Biochemist: How does an antibody grip a surface where aromatic rings lie among acidic and basic side chains, all competing with water for partners? The target is a pyridoxamine 5'-phosphate oxidase family protein from Mycobacteriaceae.

Target: MTTFDSDPILELTEYEAWAKLASVTLGRLATSVAGQPEIFPVNFVVQRHTIVLRTAEGTKLLSALINQCVAFEADDHDVYEGWSVIVKGQARVLDDATDIAEAERAQVMPWIPTVKRRFLRITPSAISGRRFRFGGEPDDWSDPS

Starting Fv: VH: QVQLQESGPGLVKPSETLSLTCTVSGFSSSNPIFHWVRQAPGKGLEWLGVILSVDDTSYNTPFTSRLTISVDTSKNQFSLKLSSVTAADTAVYYCARNDPRENLHWGQGTLVTVSS VL: EIVLTQSPDFQSVTPKEKVTITCRASQSVGSLLHWYQQKPDQSPKLLIKHARYLQSGIPSRFSGSGSGTDFTLTINSLEAEDAATYYCQQVKRLQPTFGQGTKLEIK

Predicted structure:
């Protein structure tokens, strides 16, 4: 019988998924324009169960947000275990001063001083995650006894 | 093991603010996830809200205008304030902590009676 | 919001009988459902997490099954100490919800 702690793959709750995302700063934003996928590595911060990131004006990323539907992924691991979280939702460029001030408090890094920066916020419609336990293969050589 | 203890006044007058503190024994260095749940006498469990960090709270919809949940990390204390209480707010109030190994740890609960 | 509906609301049972309690979710929660036992004047006690994983110290007569929207808690041979109210809780969403409870009493 597989116990909770010994199960090689476990579904994360939304609480666990958000906590995992909050523990890292690098993720991947996936967009689609006319069925063509694009993936952008991004630095991000979690704020109020949304994803906040910064990008430069005129980037391919800003152009790819025409339909605003995106997927976001982050993960981490060590030699024993790992996790992956996917957020699906809509990304928008923040224009309002109140929204921008809130996003500033998230302290998203890095930035390039010679390029005007924009904030993007992903409002989730779904979040899911899994935890993987790495380890040796099951002990099979003792099985046929 | 981590222990949770609710504290606050057992009697609150109508229209006043109900204020409770949940004290966590031991030091917490992780990102704590704390819930408040209540249970009116003879009724089921009602989730009130959760705090994930100083700036990250979520409230059950009927309570959004009256409820504030906050944390003082220097004291390992989590607080609930429920304003404009009525007799309908009489309940046992529980704090509960998410523990990645066991999910939720519940406090003992504290009865708060709203009465003149 | 995900609504959980338990059945039955109340059941009077004889010791050593098999008891089945169901929980139905208004939308899929995957395996992310917990079962609690609450005795009078006590806080809820976690019995089963993620639909089927028995918590440490909980007797093996308790088991859980199901996924998606339909879940079952089973007490295979009821003991007198199992008289309590039982709650399901979905933990898929950030805002958890509880079923209304199932009260078991001993005949």
């Amino acid at each position: 019988m597989t116990t909770f702690d010994s199960d090689p793959i476990l579904e994360l709750t939304e609480y666990e998924a958000w906590a995992k995302l909050a523990s890292v700063t690098l993720g991947r934003l996936a967009t689609s324009v006319a069925g063509q996928p694009e993936i952008f590595p991004v630095n991000f911060v979690v704020q109020r169960h949304t994803i906040v990131l910064r990008t430069a004006e005129g980037t391919k990323l800003l152009s790819a947000l025409i339909n605003q539907c995106v997927a976001f992924e982050a993960d981490d691991h060590d030699v024993y275990e790992g996790w992956s979280v996917i957020v699906k939702g809509q990304a928008r460029v923040l224009d309002d001063a109140t929204d921008i001030a809130e996003a500033e408090r998230a302290q998203v890094m890095p930035w390039i001083p010679t390029v005007k920066r924009r904030f993007l916020r992903i409002t989730p419609s779904a979040i899911s995650g899994r935890r993987f336990r790495f380890g040796g293969e099951p002990d099979d050589w003792s099985d046929p006894s | 093991q981590v222990q949770l203890q609710e504290s606050g006044p057992g009697l609150v007058k109508p229209s006043e603010t109900l204020s409770l503190t949940c004290t966590v024994s031991g030091f917490s260095s992780s990102n704590p996830i704390f819930h408040w749940v209540r249970q009116a006498p003879g009724k089921g469990l009602e989730w009130l809200g959760v705090i994930l960090s100083v700036d990250d709270t979520s409230y059950n919809t009927p309570f959004t205008s009256r409820l504030t949940i906050s944390v003082d990390t220097s004291k390992n204390q989590f607080s609930l304030k429920l304003s404009s209480v009525t007799a309908a707010d009489t309940a046992v109030y529980y704090c509960a902590r998410n523990d990645p190994r066991e999910n939720l740890h519940w406090g003992q609960g504290t009865l708060v009676t709203v009465s003149s | 919001e995900i609504v959980l509906t338990q059945s039955p609301d109340f059941q009077s049972v004889t010791p050593k009988e098999k008891v089945t309690i169901t929980c139905r979710a208004s939308q899929s929660v995957g395996s992310l459902l917990h079962w609690y036992q609450q005795k009078p004047d006590q806080s809820p006690k976690l019995l089963i997490k993620h639909a089927r994983y028995l918590q440490s110290g909980i007797p093996s007569r308790f088991s859980g099954s199901g996924s998606g929207t339909d879940f079952t808690l089973t007490i295979n041979s009821l003991e007198a100490e199992d008289a309590a109210t039982y709650y399901c809780q979905q933990v898929k969403r950030l805002q958890p919800t509880f079923g209304q409870g199932t009260k078991l009493e001993i005949k």

Structural biologist: The structures are predicted, and each swap's effect is inferred from a computed assessment of the interface, not measured. Numbering is sequential along each chain, and residues without a heavy-chain or light-chain label are the target's.

Biochemist: Heavy-chain Leu52 rests against Tyr15 and His49, and heavy-chain Pro100 grazes Glu16. What do Leu52Ile and Pro100Ala do?

Structural biologist: The modelled interface improves, making this the incumbent. Isoleucine adds Trp18 and Ala19 to its partners, while alanine only brushes Lys20. Broader hydrophobic packing may explain the gain, though neither swap is isolated.

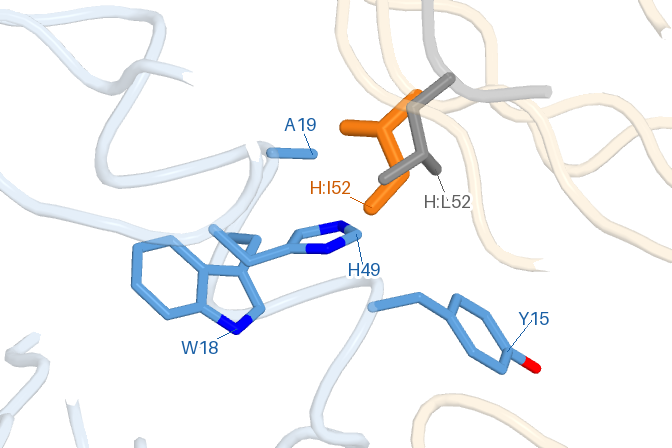
Heavy-chain Leu52Ile, old side chain gray and new orange, with target Tyr15, Trp18, Ala19 and His49 in blue. Each close-up shows one of several predicted models, with close polar atoms joined by dashes; the description keeps to bonds found in a majority of the models.

Biochemist: And heavy-chain Asn98Asp with Arg101Ser? The asparagine skims Tyr15; the arginine sits near the similarly charged Arg133.

Structural biologist: The calculation strongly disfavors them. Aspartate still skims Tyr15, and serine has no lasting partner. These contacts don't explain the loss.

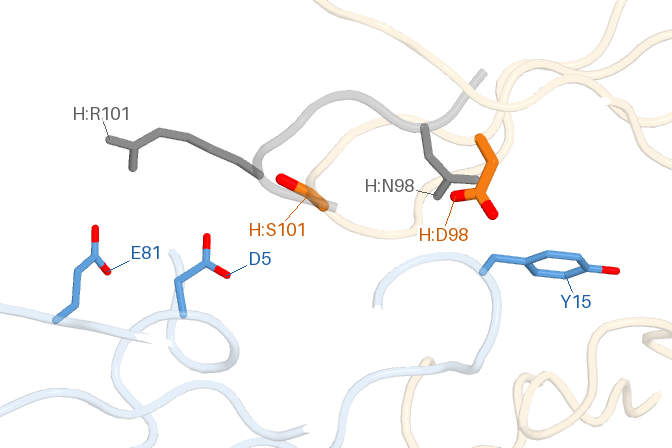
Heavy-chain Asn98Asp and Arg101Ser with target Asp5, Tyr15 and Glu81.

Biochemist: Suppose heavy-chain Asn98Asp comes with light-chain Leu94Ile. That leucine contacts Glu14, Tyr15 and His49, and its backbone hydrogen-bonds to Glu14.

Structural biologist: That is computed to be unfavorable. Aspartate gains a hydrogen bond to Tyr15, but isoleucine loses hold of Glu14, which may outweigh it.

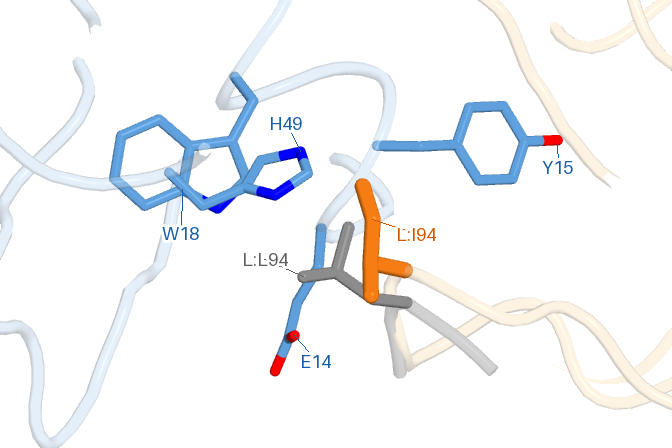
Light-chain Leu94Ile with target Glu14, Tyr15, Trp18 and His49.

Biochemist: What about heavy-chain Asp56Glu, Thr57Ala and Ala100Glu? Aspartate hydrogen-bonds to His49, threonine grazes it, and alanine brushes Lys20.

Structural biologist: They are predicted to stabilize the complex, and all three carry forward. Heavy-chain Glu56 lies against Val46 and Gln47 and hydrogen-bonds to the backbone of Arg48 and His49, plausibly thanks to its extra methylene. The other two make little contact.

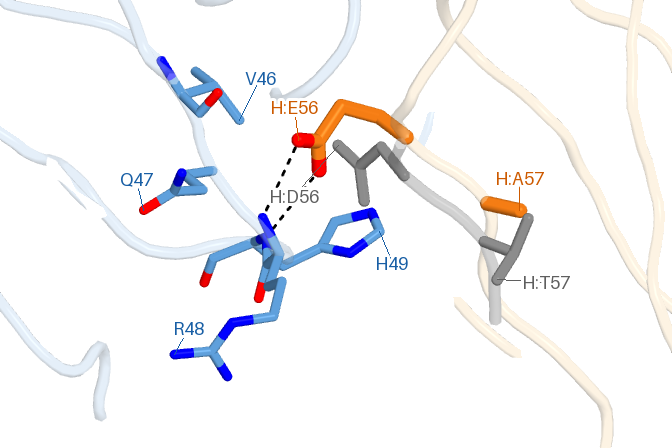
Heavy-chain Asp56Glu and Thr57Ala with target Val46 through His49.

Biochemist: Next are light-chain Ser31Asp and Tyr53Leu. Serine hardly meets Glu11; tyrosine contacts Thr3, Phe4 and Leu10 and hydrogen-bonds to Asp7.

Structural biologist: The modelled interface deteriorates. Neither replacement keeps a steady contact. Leucine lacks the ring and hydroxyl that probably hold the target's N-terminal segment.

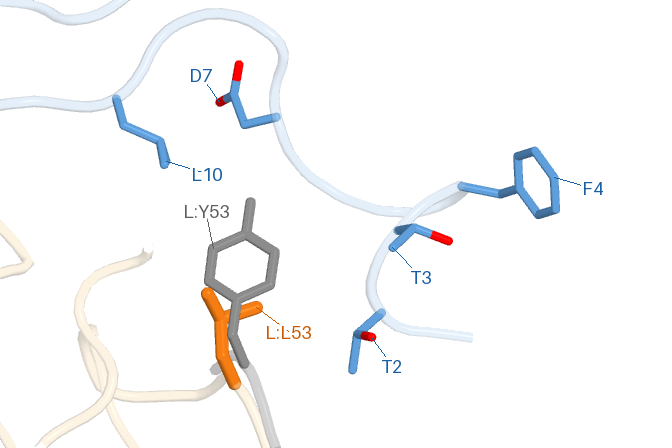
Light-chain Tyr53Leu with target Thr3, Phe4, Asp7 and Leu10.

Biochemist: How about heavy-chain Glu56Asp, Arg101Ser and Glu102Gly? In the incumbent, the first spans Val46 to His49, the second salt-bridges Asp5, and the third touches Phe4 and Glu16.

Structural biologist: This round is disfavored by the calculation. Aspartate keeps Arg48 and His49 but misses Val46 and Gln47, while serine and glycine only graze the target. Shorter reach and the lost salt bridge may both matter.

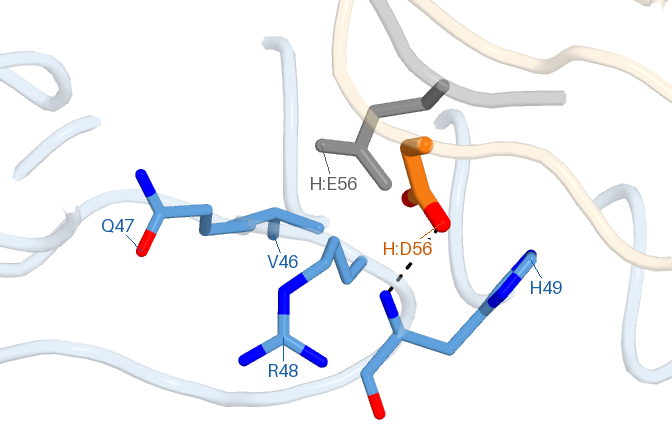
Heavy-chain Glu56Asp with target Val46 through His49.

Biochemist: And heavy-chain Glu102Gly, taking that side chain away from Phe4 and Glu16, with Glu100Pro, replacing an unpartnered glutamate?

Structural biologist: The prediction is essentially unchanged, so the incumbent stays. Proline's backbone hydrogen-bonds to Lys20, and glycine skims Glu16. Lost packing may offset relief from charge repulsion.

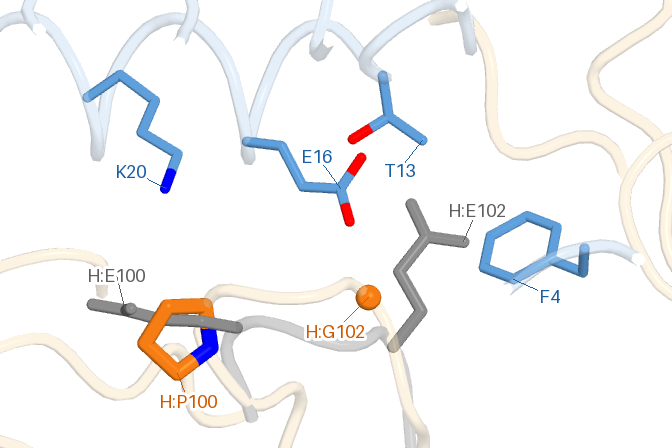
Heavy-chain Glu100Pro and Glu102Gly with target Phe4, Glu16 and Lys20.

Biochemist: Consider heavy-chain Arg101Ser with light-chain Tyr53Thr and Leu94Ile. Their current partners include Asp5, Phe4 and Glu14, respectively.

Structural biologist: They are predicted to destabilize the complex greatly. Serine merely brushes Arg131, threonine disengages, and isoleucine keeps its aromatic neighbors but loses Glu14. Several anchors apparently weaken together.

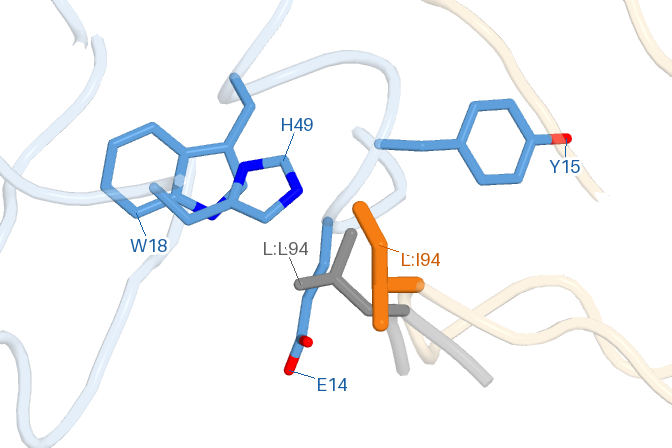
Light-chain Leu94Ile with target Glu14, Tyr15, Trp18 and His49.

Biochemist: What of heavy-chain Arg101Tyr and Glu102Phe with light-chain Val91Trp? Arginine pairs with Asp5, glutamate meets Phe4 and Glu16, and valine sits against Thr13 and Tyr15.

Structural biologist: The modelled interface deteriorates sharply. No reliable binding arrangement emerges, so crowding by the larger rings is only a guess.

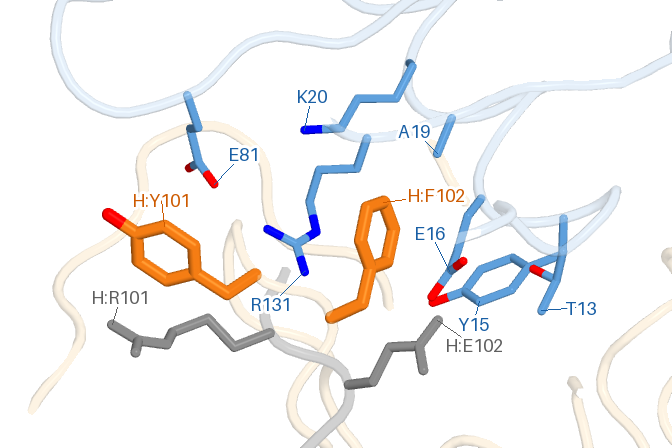
Heavy-chain Arg101Tyr and Glu102Phe with target Tyr15, Glu16, Lys20 and Arg131.

Biochemist: Light-chain Arg93 salt-bridges Glu14, which light-chain Leu94 also holds. How do Arg93Gln and Leu94Ile fare?

Structural biologist: They are computed to be very unfavorable. Glutamine scarcely reaches Glu14, and isoleucine keeps the backbone bond without packing there. Light-chain Lys92 also loses its salt bridge to Glu11, suggesting that this acidic stretch needs positive partners.

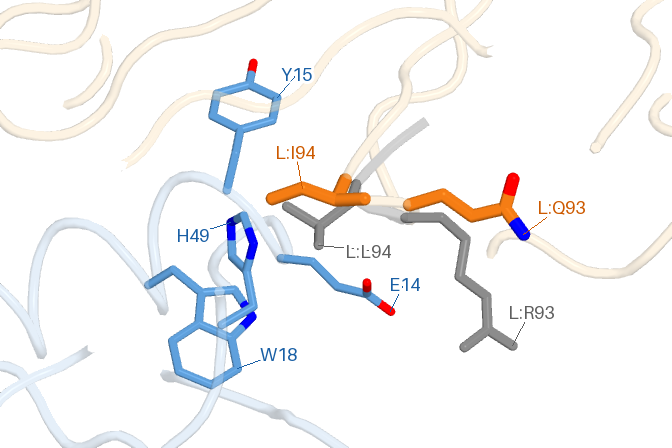
Light-chain Arg93Gln and Leu94Ile with target Glu14, Tyr15, Trp18 and His49.

Biochemist: And light-chain Ser31Gly with Val91Thr? Serine grazes Glu11, and valine contacts Thr13 and Tyr15.

Structural biologist: The calculation disfavors the pair. Both positions keep their partners, so the contacts explain little. Perhaps threonine's hydroxyl is costly to bury where a methyl sat.

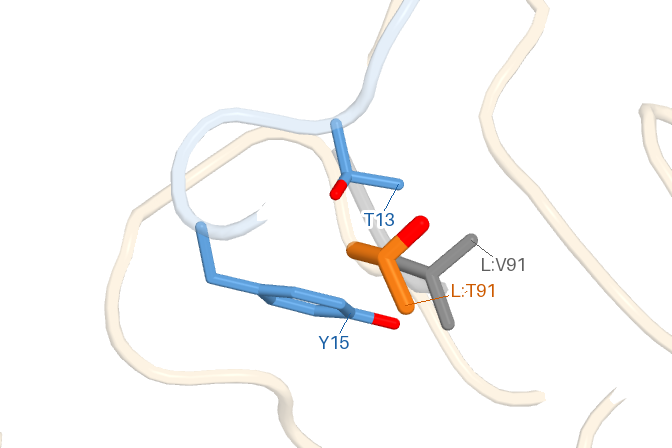
Light-chain Val91Thr with target Thr13 and Tyr15.

Biochemist: Take heavy-chain Glu56Asp and Arg101Ser with light-chain Tyr53Thr. The originals hold the stretch around Arg48, the Asp5 carboxylate and the patch around Phe4, respectively.

Structural biologist: A large destabilization is predicted, and the antibody cannot be placed with confidence. Weakening separate attachment points at once is a plausible cause.

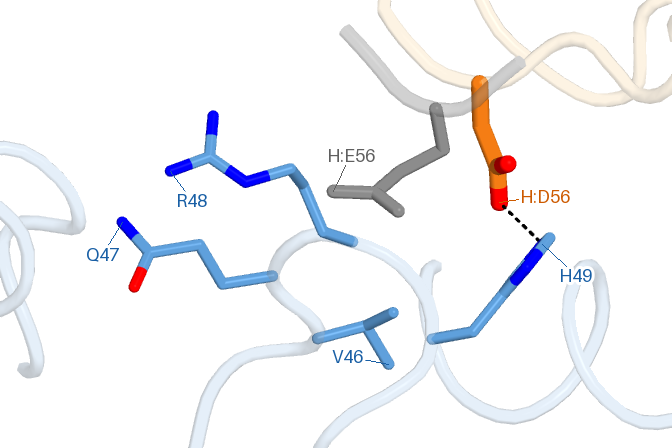
Heavy-chain Glu56Asp with target Val46 through His49.

Biochemist: What about heavy-chain Glu102Ala with light-chain Gly30Ser? Glutamate touches Phe4 and the likewise negative Glu16; glycine has no regular partner.

Structural biologist: This round is favored by the calculation and becomes the incumbent. Alanine retains Phe4 without putting an acid beside Glu16, serine hydrogen-bonds to Glu11, and heavy-chain Glu100 gains a salt bridge to Lys20. Any of these could contribute.

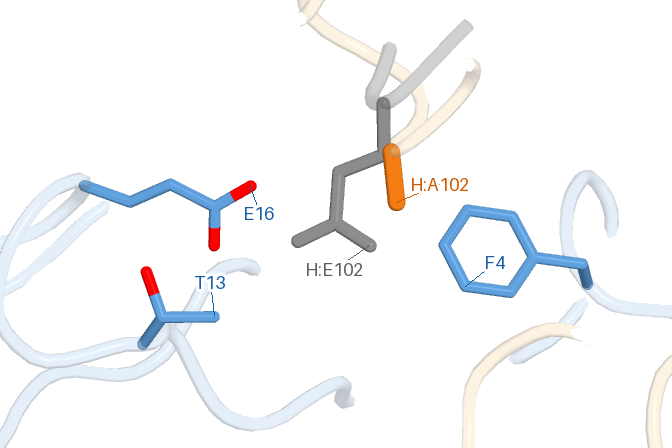
Heavy-chain Glu102Ala with target Phe4, Thr13 and Glu16.

Biochemist: Then heavy-chain Glu56Asp and Glu100Pro? The first glutamate spans Val46 to His49; the second now pairs with Lys20 and bonds through its backbone to Arg131.

Structural biologist: The modelled interface deteriorates. Aspartate holds only His49, and proline just skims Arg131. Reduced reach and the missing salt bridge are the likely costs.

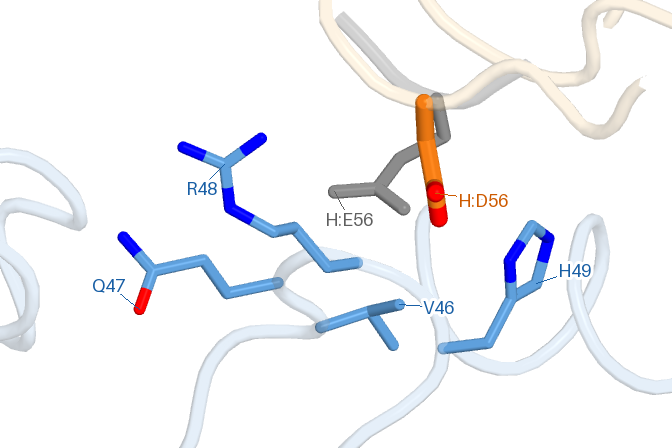
Heavy-chain Glu56Asp with target Val46 through His49.

Biochemist: And heavy-chain Ser53Asp with light-chain Val91Glu and Leu94Asp? Serine brushes Ala22, valine meets Thr13 and Tyr15, and leucine contacts Glu14, Tyr15 and His49.

Structural biologist: They are computed to be highly unfavorable. Heavy-chain Asp53 still brushes Ala22. The light-chain acids hydrogen-bond to Tyr15, and light-chain Asp94 to His49 too, but it lies near Glu14. Repulsion and the cost of burying charges probably outweigh those bonds.

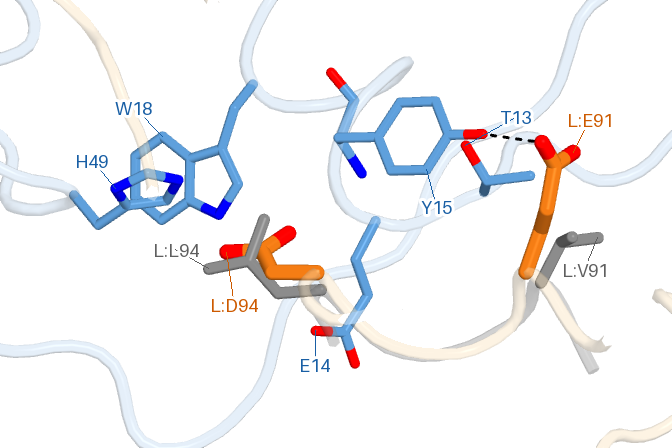
Light-chain Val91Glu and Leu94Asp with target Thr13, Glu14, Tyr15 and His49.

Biochemist: Which design comes out best overall?

Structural biologist: The one carrying heavy-chain Leu52Ile, Asp56Glu, Thr57Ala, Pro100Glu and Glu102Ala with light-chain Gly30Ser. The calculation strongly favors it over the start, and its interface is predicted with confidence.

Final Fv: VH: QVQLQESGPGLVKPSETLSLTCTVSGFSSSNPIFHWVRQAPGKGLEWLGVIISVDEASYNTPFTSRLTISVDTSKNQFSLKLSSVTAADTAVYYCARNDERANLHWGQGTLVTVSS VL: EIVLTQSPDFQSVTPKEKVTITCRASQSVSSLLHWYQQKPDQSPKLLIKHARYLQSGIPSRFSGSGSGTDFTLTINSLEAEDAATYYCQQVKRLQPTFGQGTKLEIK

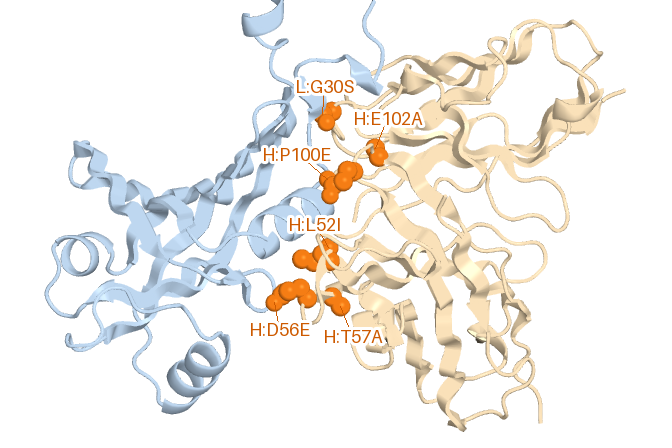
The final complex, target pale blue and binder pale orange, with side chains that differ from the start as orange spheres.

Biochemist: So what does this target want from a binder?

Structural biologist: The predictions favor a largely nonpolar cradle for Tyr15, built from heavy-chain Ile33, His35 and Ile52 and light-chain Val91, Leu94 and Pro96. Around it, they favor an aromatic ring with a hydroxyl at light-chain 53 for Phe4 and Asp7, glutamate's reach at heavy-chain 56, a small neutral residue at heavy-chain 102, and a hydrogen-bond donor at light-chain 30. Charges are best paired: light-chain Lys92 and Arg93 with Glu11 and Glu14, and heavy-chain Glu100 and Arg101 with Lys20 and Asp5.

They argue against polar or bulky residues at light-chain 91, isoleucine or aspartate at light-chain 94, aspartate at heavy-chain 98, and removing either of those arginines. Because the swaps come in groups, each single-position preference remains an inference.